Biochemist: This site on the archaeal 30S ribosomal protein S24e mixes lysines and acidic side chains with small nonpolar patches. How does an antibody Fv satisfy both kinds of charge and still pack closely?

The target is: MQLNVTSKKEEPLLSRTMVKATLDFEKATPSYNEVTSLLATQLKTDEKLIAIRHVYNSFGARKADVTAYIYNDEAKKQLIEPNLKEKKDKKAKAAKKE

The starting Fv is: VH: QVQLQESGPGLVKPSETLSLTCTVSGFSLSYYQVHWVRQAPGKGLEWLGVINTKGRTAYNTPFTSRLTISVDTSKNQFSLKLSSVTAADTAVYYCARQETFSELHWGQGTLVTVSS VL: EIVLTQSPDFQSVTPKEKVTITCRASQSVFSDLHWYQQKPDQSPKLLIKHASTLASGIPSRFSGSGSGTDFTLTINSLEAEDAATYYCQQDLIPPDTFGQGTKLEIK

Predicted starting complex, target first:
Amino acid sequence: MQLNVTSKKEEPLLSRTMVKATLDFEKATPSYNEVTSLLATQLKTDEKLIAIRHVYNSFGARKADVTAYIYNDEAKKQLIEPNLKEKKDKKAKAAKKE
Amino acid sequence: QVQLQESGPGLVKPSETLSLTCTVSGFSLSYYQVHWVRQAPGKGLEWLGVINTKGRTAYNTPFTSRLTISVDTSKNQFSLKLSSVTAADTAVYYCARQETFSELHWGQGTLVTVSS
Amino acid sequence: EIVLTQSPDFQSVTPKEKVTITCRASQSVFSDLHWYQQKPDQSPKLLIKHASTLASGIPSRFSGSGSGTDFTLTINSLEAEDAATYYCQQDLIPPDTFGQGTKLEIK
């Protein structure tokens, strides 16, 4: 698997960095765990500090677009990321009321 | 305070393996990387490779067949082995510690001379 | 591999003058470019991190600018102790790379 960083933006108020990259893969579509491990190795950080937002696959091209956040510390990640499923559910409920 | 100490033999014979150790001490986070960088006499800095505290490595392309970087987390010791050395491998060897998004903290360096 | 090319390779400079050293990356490193000072028989010393952030304990006469592929280290009023070799370094993705170095001497 080959990683190419296409965008990197610091978000200092949230103690994190947004990274957008393209990933070329040679066989099966990579899992979230495989993408996380590659990002940790290539960006020289701990897997525990990485939160993957999106992996958009282009199956015919054997490419994926990855959007991830790298946190400065695990406590800050847990504060911001712990309830992504819960936040999604709240947004869905709010939309139904509208 | 992070402190780094390189150690190893100053003289290595051609065709043998160069072995160095970097000991990292002081208060440290559980997440950091150790880089190995060398500098031939009168020349610039050459990055050799990196290892993180989980043992994941990346090597500079010219060294992928000869270089092994490893870690013993119980001793906070990082090792470099460069096989099949020649006079071209004579250099000052540095280890340097880096936390995510932080600066390199360099050791003092140790000179390794490859000579018969 | 991301190649860093510094300019100039060497410069002889009068004290109190402004010195500019450039570093050009072969592809974008965003702001993941750092500047080091190295004096003879010493380890490299960080001057500027992330293109423009002054490292702790570094005099304010040092500054850095740029992003993407074109970066500049500036010494606004050169002092005698600034005679050294200067390197840029990128750490966006492995392999990390250094520029070839710029040696500054005092006239």

Structural biologist: All structures and outcomes here are computed predictions, not measurements. Numbering runs sequentially along each chain, and antibody residues are marked heavy or light. At the start, light Asp96 and Asp32 pair with target Lys44 and Lys8, while heavy Lys54 and Arg56 pair with target Asp46 and Glu47. Each design is made from, and compared with, the best so far, which is the baseline.

Biochemist: What happens with light Leu92 to Tyr and light Asp96 to Arg?

Structural biologist: Predicted binding is greatly reduced. In the baseline, the leucine rests against target Val5 and the aspartate forms a salt bridge with target Lys44. The variant cannot be placed reliably. Arginine would plausibly repel that lysine, but the bulkier tyrosine may also contribute.

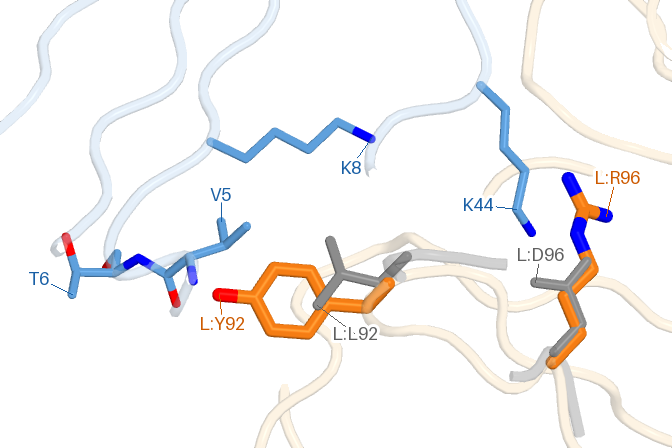
Light Leu92 to Tyr and Asp96 to Arg are overlaid on the baseline pose, with old side chains gray, new ones orange, and target Val5, Thr6, Lys8 and Lys44 blue. The close-ups each come from a single predicted structure, whose polar contacts are dashed; only those that persist from model to model count as bonds in the text.

Biochemist: And heavy Gln33 to His with heavy Gln98 to Glu?

Structural biologist: That design ranks far lower. Heavy Gln33 lies against target Lys44 and hydrogen-bonds to its backbone, while heavy Gln98 just grazes it. The new contacts are uncertain. A rigid histidine ring might miss the backbone bond, and glutamate might be costly to bury; the effects cannot be separated.

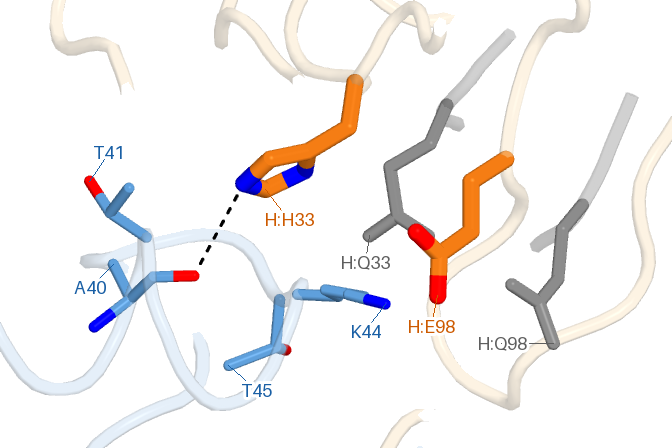
Heavy Gln33 to His and Gln98 to Glu appear with target Ala40, Thr41, Lys44 and Thr45.

Biochemist: What about heavy Phe101 to Tyr?

Structural biologist: It brings a large predicted loss. The phenylalanine packs against target Thr17 and Ile70, and no dependable arrangement emerges with tyrosine. Its added hydroxyl may be crowded there, or shed water without finding a partner.

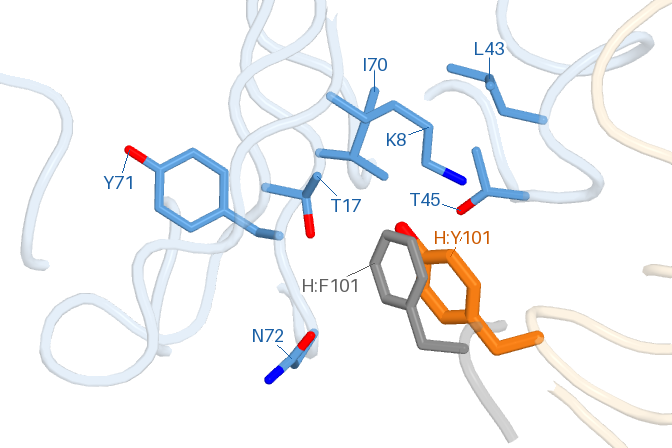
Heavy Phe101 to Tyr is shown with target residues including Thr17 and Ile70.

Biochemist: How does light Phe30 to Glu fare?

Structural biologist: It ranks far lower. The ring lies along the target strand from Val5 to Lys8. Glutamate could in principle pair with that lysine, but its position is unresolved. Losing the broad nonpolar face probably matters more.

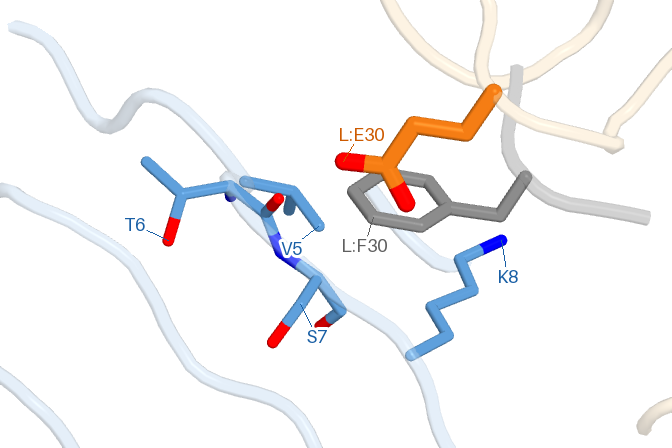
Light Phe30 to Glu appears beside target Val5 through Lys8.

Biochemist: And light Phe30 to Arg with light Ile93 to Lys?

Structural biologist: Predicted binding is sharply reduced, with no trustworthy pose. The ring on the strand is gone, as is an isoleucine that brushes target Val5, Gln42 and Leu43. Lost packing or added positive charge near the target's lysines could be responsible.

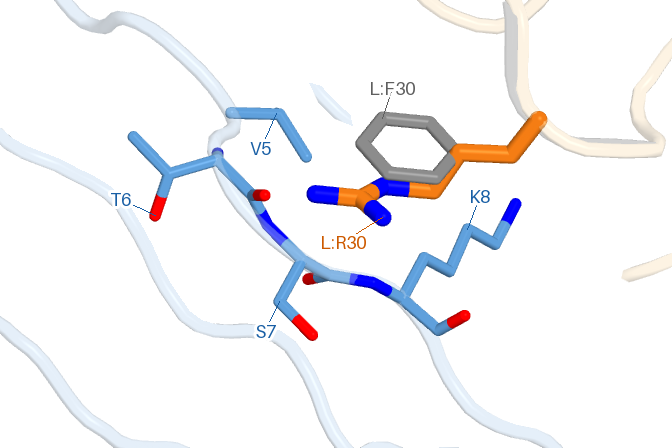
Light Phe30 to Arg is overlaid on the baseline pose beside target Val5 through Lys8.

Biochemist: What does light Phe30 to His do?

Structural biologist: This is also a large predicted loss, and the new contacts are unclear. Histidine is aromatic, but smaller and more polar. Together, the replacements here suggest that the target strand prefers a hydrophobic face.

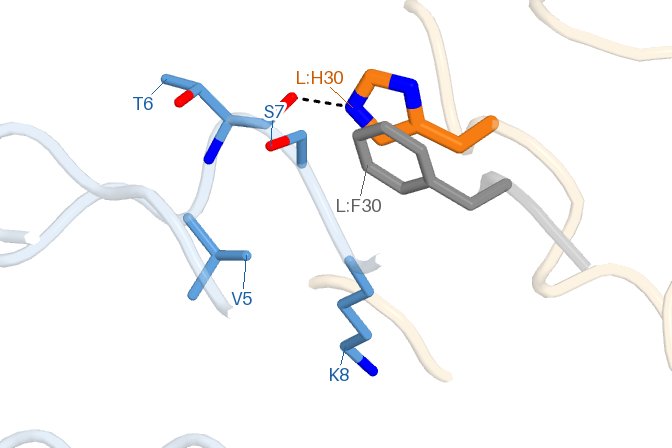
Light Phe30 to His is drawn with target Val5 through Lys8.

Biochemist: How about heavy Tyr31 to Lys with heavy Arg56 to His?

Structural biologist: The pair ranks far lower. The tyrosine leans on target Asp46, while the arginine hydrogen-bonds to target Ser37 and pairs with Glu47. Histidine, shorter and mostly neutral, seems a poor substitute, though the variant has no settled pose and either mutation could be responsible.

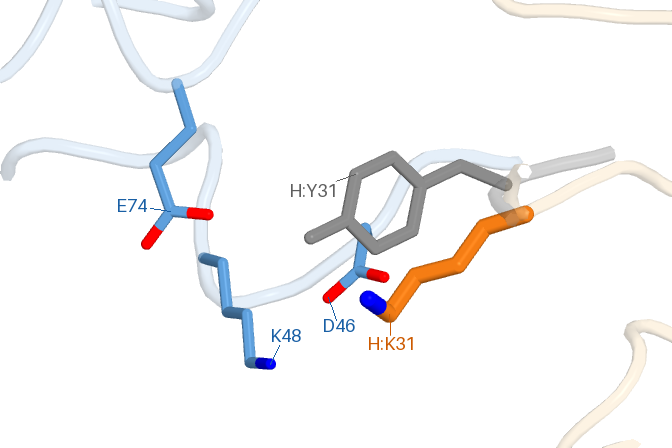
Heavy Tyr31 to Lys is overlaid on the baseline pose near target Asp46, Lys48 and Glu74.

Biochemist: And heavy Tyr31 to Gln alone?

Structural biologist: Predicted binding is greatly reduced. Where glutamine sits is uncertain. It can hydrogen-bond but, like lysine, lacks the flat ring that rests on target Asp46, which may explain the loss.

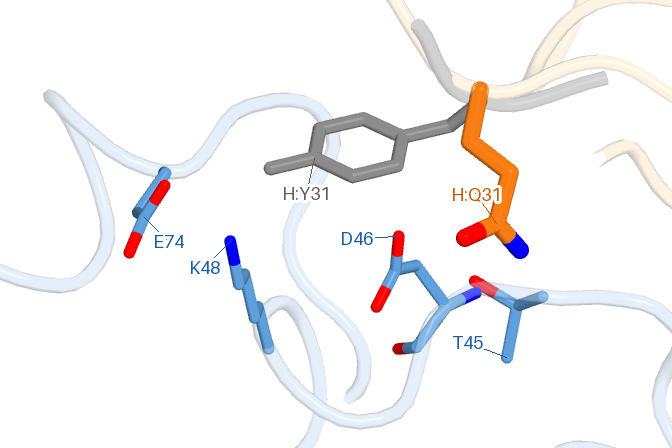
Heavy Tyr31 to Gln is overlaid on the baseline pose near target Thr45, Asp46, Lys48 and Glu74.

Biochemist: What about heavy Arg56 to Tyr?

Structural biologist: It gives a large predicted loss, without a reliable placement. Tyrosine might hydrogen-bond to target Ser37, but cannot replace the salt bridge to Glu47. A need for a long, positive side chain would fit both this and the histidine design.

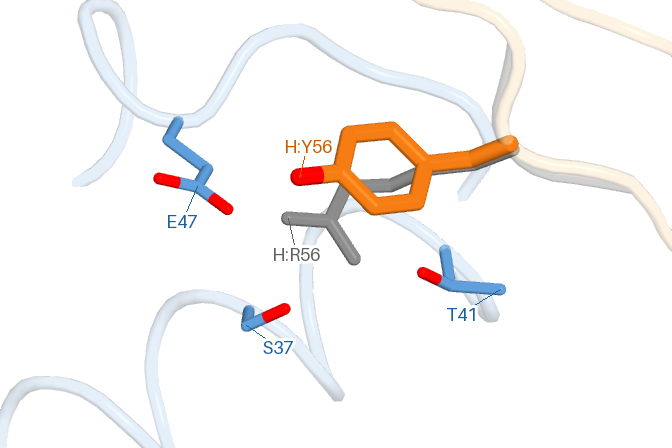
Heavy Arg56 to Tyr is overlaid on the baseline pose near target Ser37, Thr41 and Glu47.

Biochemist: How does heavy Thr100 to Gln compare?

Structural biologist: It ranks lower, so the starting design remains the baseline. The threonine both touches and hydrogen-bonds to target Thr45. Glutamine's contacts are unresolved, but its longer, flexible side chain may overshoot such a close partner.

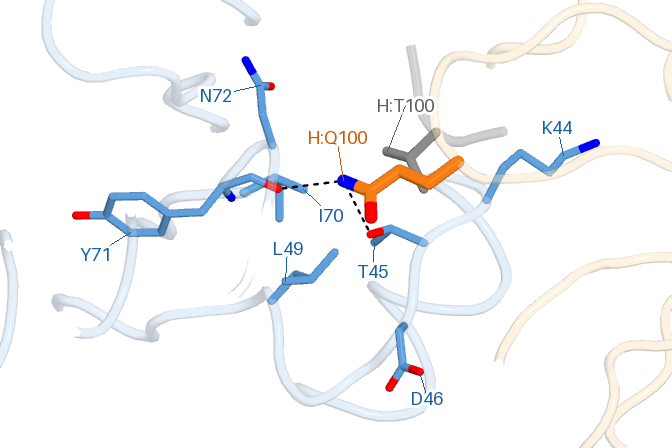
Heavy Thr100 to Gln appears with target residues including Lys44, Thr45 and Asp46.

Biochemist: And heavy Asn52 to Asp with heavy Ser102 to Lys?

Structural biologist: Predicted binding is improved, and both mutations enter the baseline. Neither position holds a steady target contact before or after. Elsewhere, heavy Arg56 now packs against target Glu47, and the backbone of light Asp91 hydrogen-bonds to target Lys44. The loops may settle differently, but direct contacts do not explain the gain or show which mutation matters.

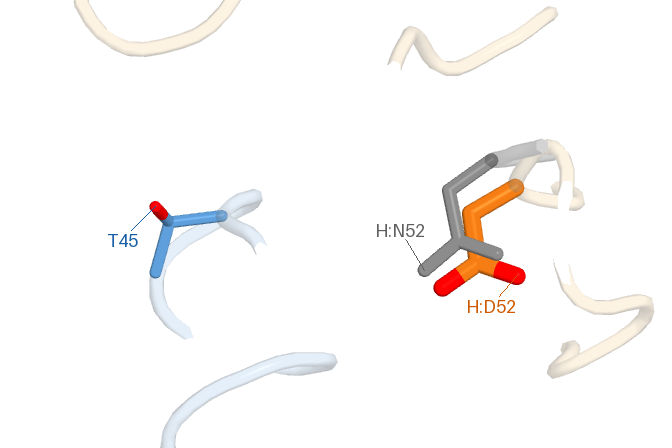
Heavy Asn52 to Asp is shown with target Thr45.

Biochemist: What does light Ile93 to Thr do on that baseline?

Structural biologist: There is a predicted loss. The isoleucine now sits against target Leu3 and Gln42, whereas threonine only skims target Gln2 and Gln42. The smaller, more polar side chain apparently gives up useful hydrophobic packing.

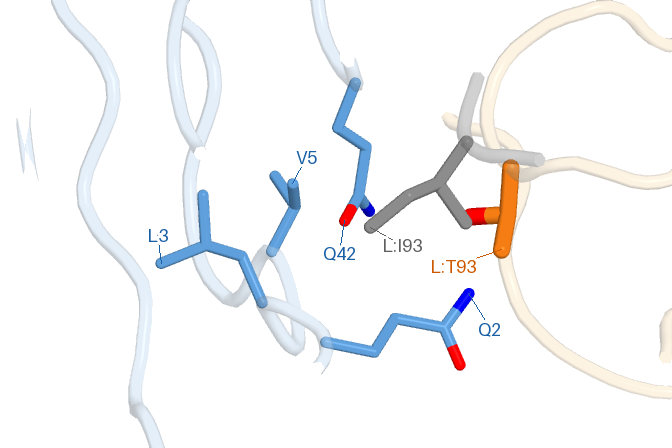
Light Ile93 to Thr appears with target Gln2, Leu3, Val5 and Gln42.

Biochemist: How about heavy Tyr31 to Asn with light Leu92 to Trp?

Structural biologist: That ranks far lower and cannot be positioned with confidence. In this baseline, the tyrosine contacts target Thr45 and Asp46 and hydrogen-bonds to the Thr45 backbone; the leucine meets target Val5. Asparagine may be too short, tryptophan too large, or both.

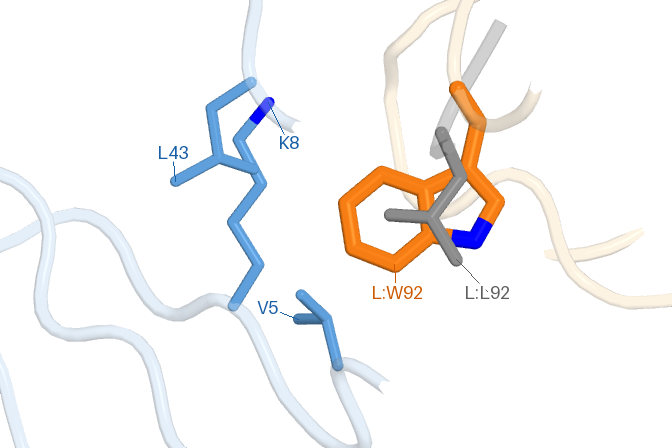
Light Leu92 to Trp is drawn with target Val5, Lys8 and Leu43.

Biochemist: And heavy Lys54 to Arg with light Ile93 to Thr?

Structural biologist: Predicted binding is reduced. Arginine keeps the salt bridge to target Asp46, while threonine trades isoleucine's packing for glancing contact with target Gln2, Leu3 and Gln42. Since threonine alone also ranks lower, it is the likelier cause, and arginine does not rescue it.

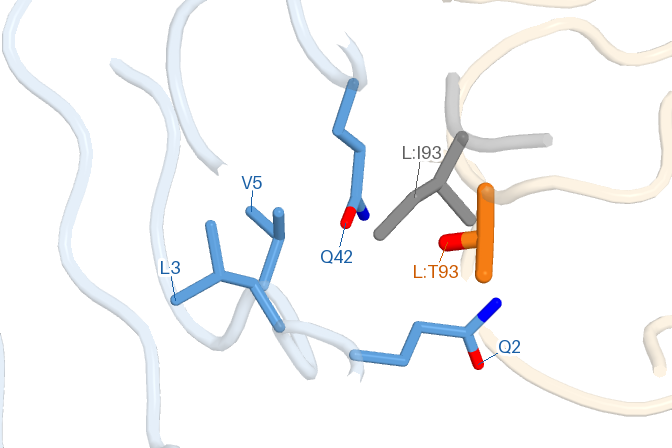
Light Ile93 to Thr is shown beside target Gln2, Leu3, Val5 and Gln42.

Biochemist: What happens with heavy Thr57 to Ser and light Leu92 to Val?

Structural biologist: The predicted loss is large. The threonine only grazes target Thr41, while the leucine packs against target Val5. Valine may fall short of that patch, but the new pose is uncertain and serine's share is unknown.

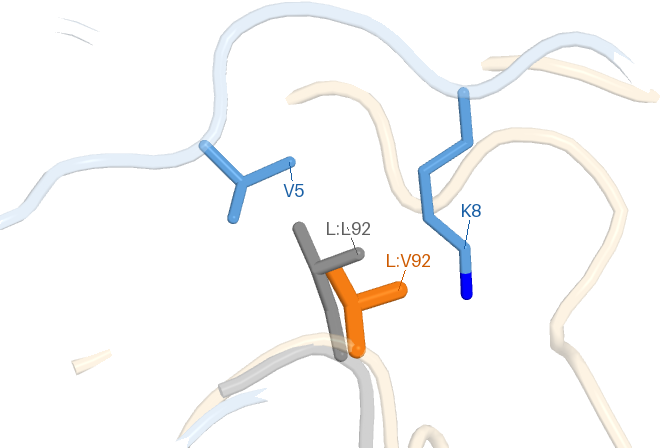
Light Leu92 to Val appears with target Val5 and Lys8.

Biochemist: How does light Asp91 to Asn fare?

Structural biologist: It ranks higher and becomes the baseline. Its backbone hydrogen bond to target Lys44 persists. Heavy Gln33 and Gln98 gain hydrogen bonds to that lysine's backbone, and heavy Arg56 gains packing on target Thr41, while heavy Tyr31 loses its contacts with target Thr45 and Asp46. Removing a charge while keeping the shape may help the loops settle around the lysine.

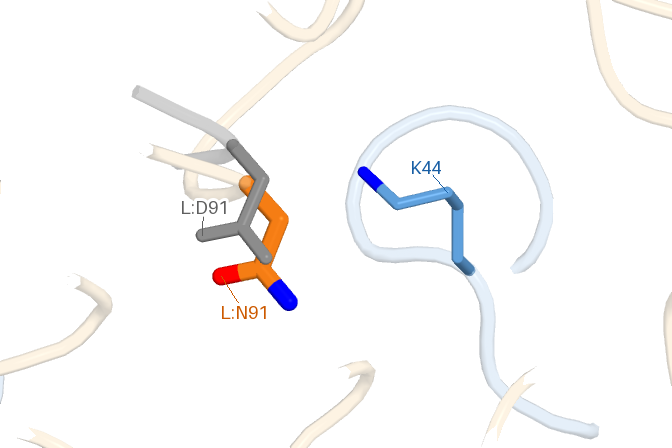
Light Asp91 to Asn is shown with target Lys44.

Biochemist: Which design ranks highest overall?

Structural biologist: The one carrying heavy Asn52 to Asp, heavy Ser102 to Lys and light Asp91 to Asn. It ranks far above the start, and its predicted interface is moderately confident.

Its sequence is: VH: QVQLQESGPGLVKPSETLSLTCTVSGFSLSYYQVHWVRQAPGKGLEWLGVIDTKGRTAYNTPFTSRLTISVDTSKNQFSLKLSSVTAADTAVYYCARQETFKELHWGQGTLVTVSS VL: EIVLTQSPDFQSVTPKEKVTITCRASQSVFSDLHWYQQKPDQSPKLLIKHASTLASGIPSRFSGSGSGTDFTLTINSLEAEDAATYYCQQNLIPPDTFGQGTKLEIK

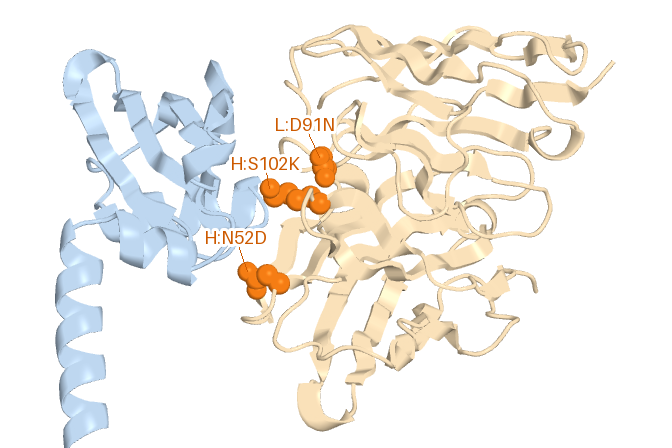
The whole complex shows the target in pale blue, the antibody in pale orange, and side chains differing from the start as orange spheres.

Biochemist: So what does this target want from a binder?

Structural biologist: The predictions favor surrounding target Lys44, with a salt bridge from light Asp96, hydrogen bonds from heavy Gln33, heavy Gln98 and the backbone of a neutral light Asn91, and packing from heavy His35 and, in this design, heavy Lys102. Nearby, positive heavy Lys54 and Arg56 now both pair with target Glu47, light Asp32 pairs with target Lys8, and light His50 hydrogen-bonds to target Glu10.

Along the target strand from Leu3 to Lys8, they favor hydrophobic light Phe30, Leu92 and Ile93, with light Pro94 against target Gln42. They also favor keeping heavy Tyr31, Thr100 and Phe101, whose replacements rank lower, although these are not among the top design's main contacts. They disfavor polar substitutes along the strand and losing the charge at heavy position 56. Paired mutations suggest, less firmly, avoiding a size change at light position 92 or a charge reversal at light position 96.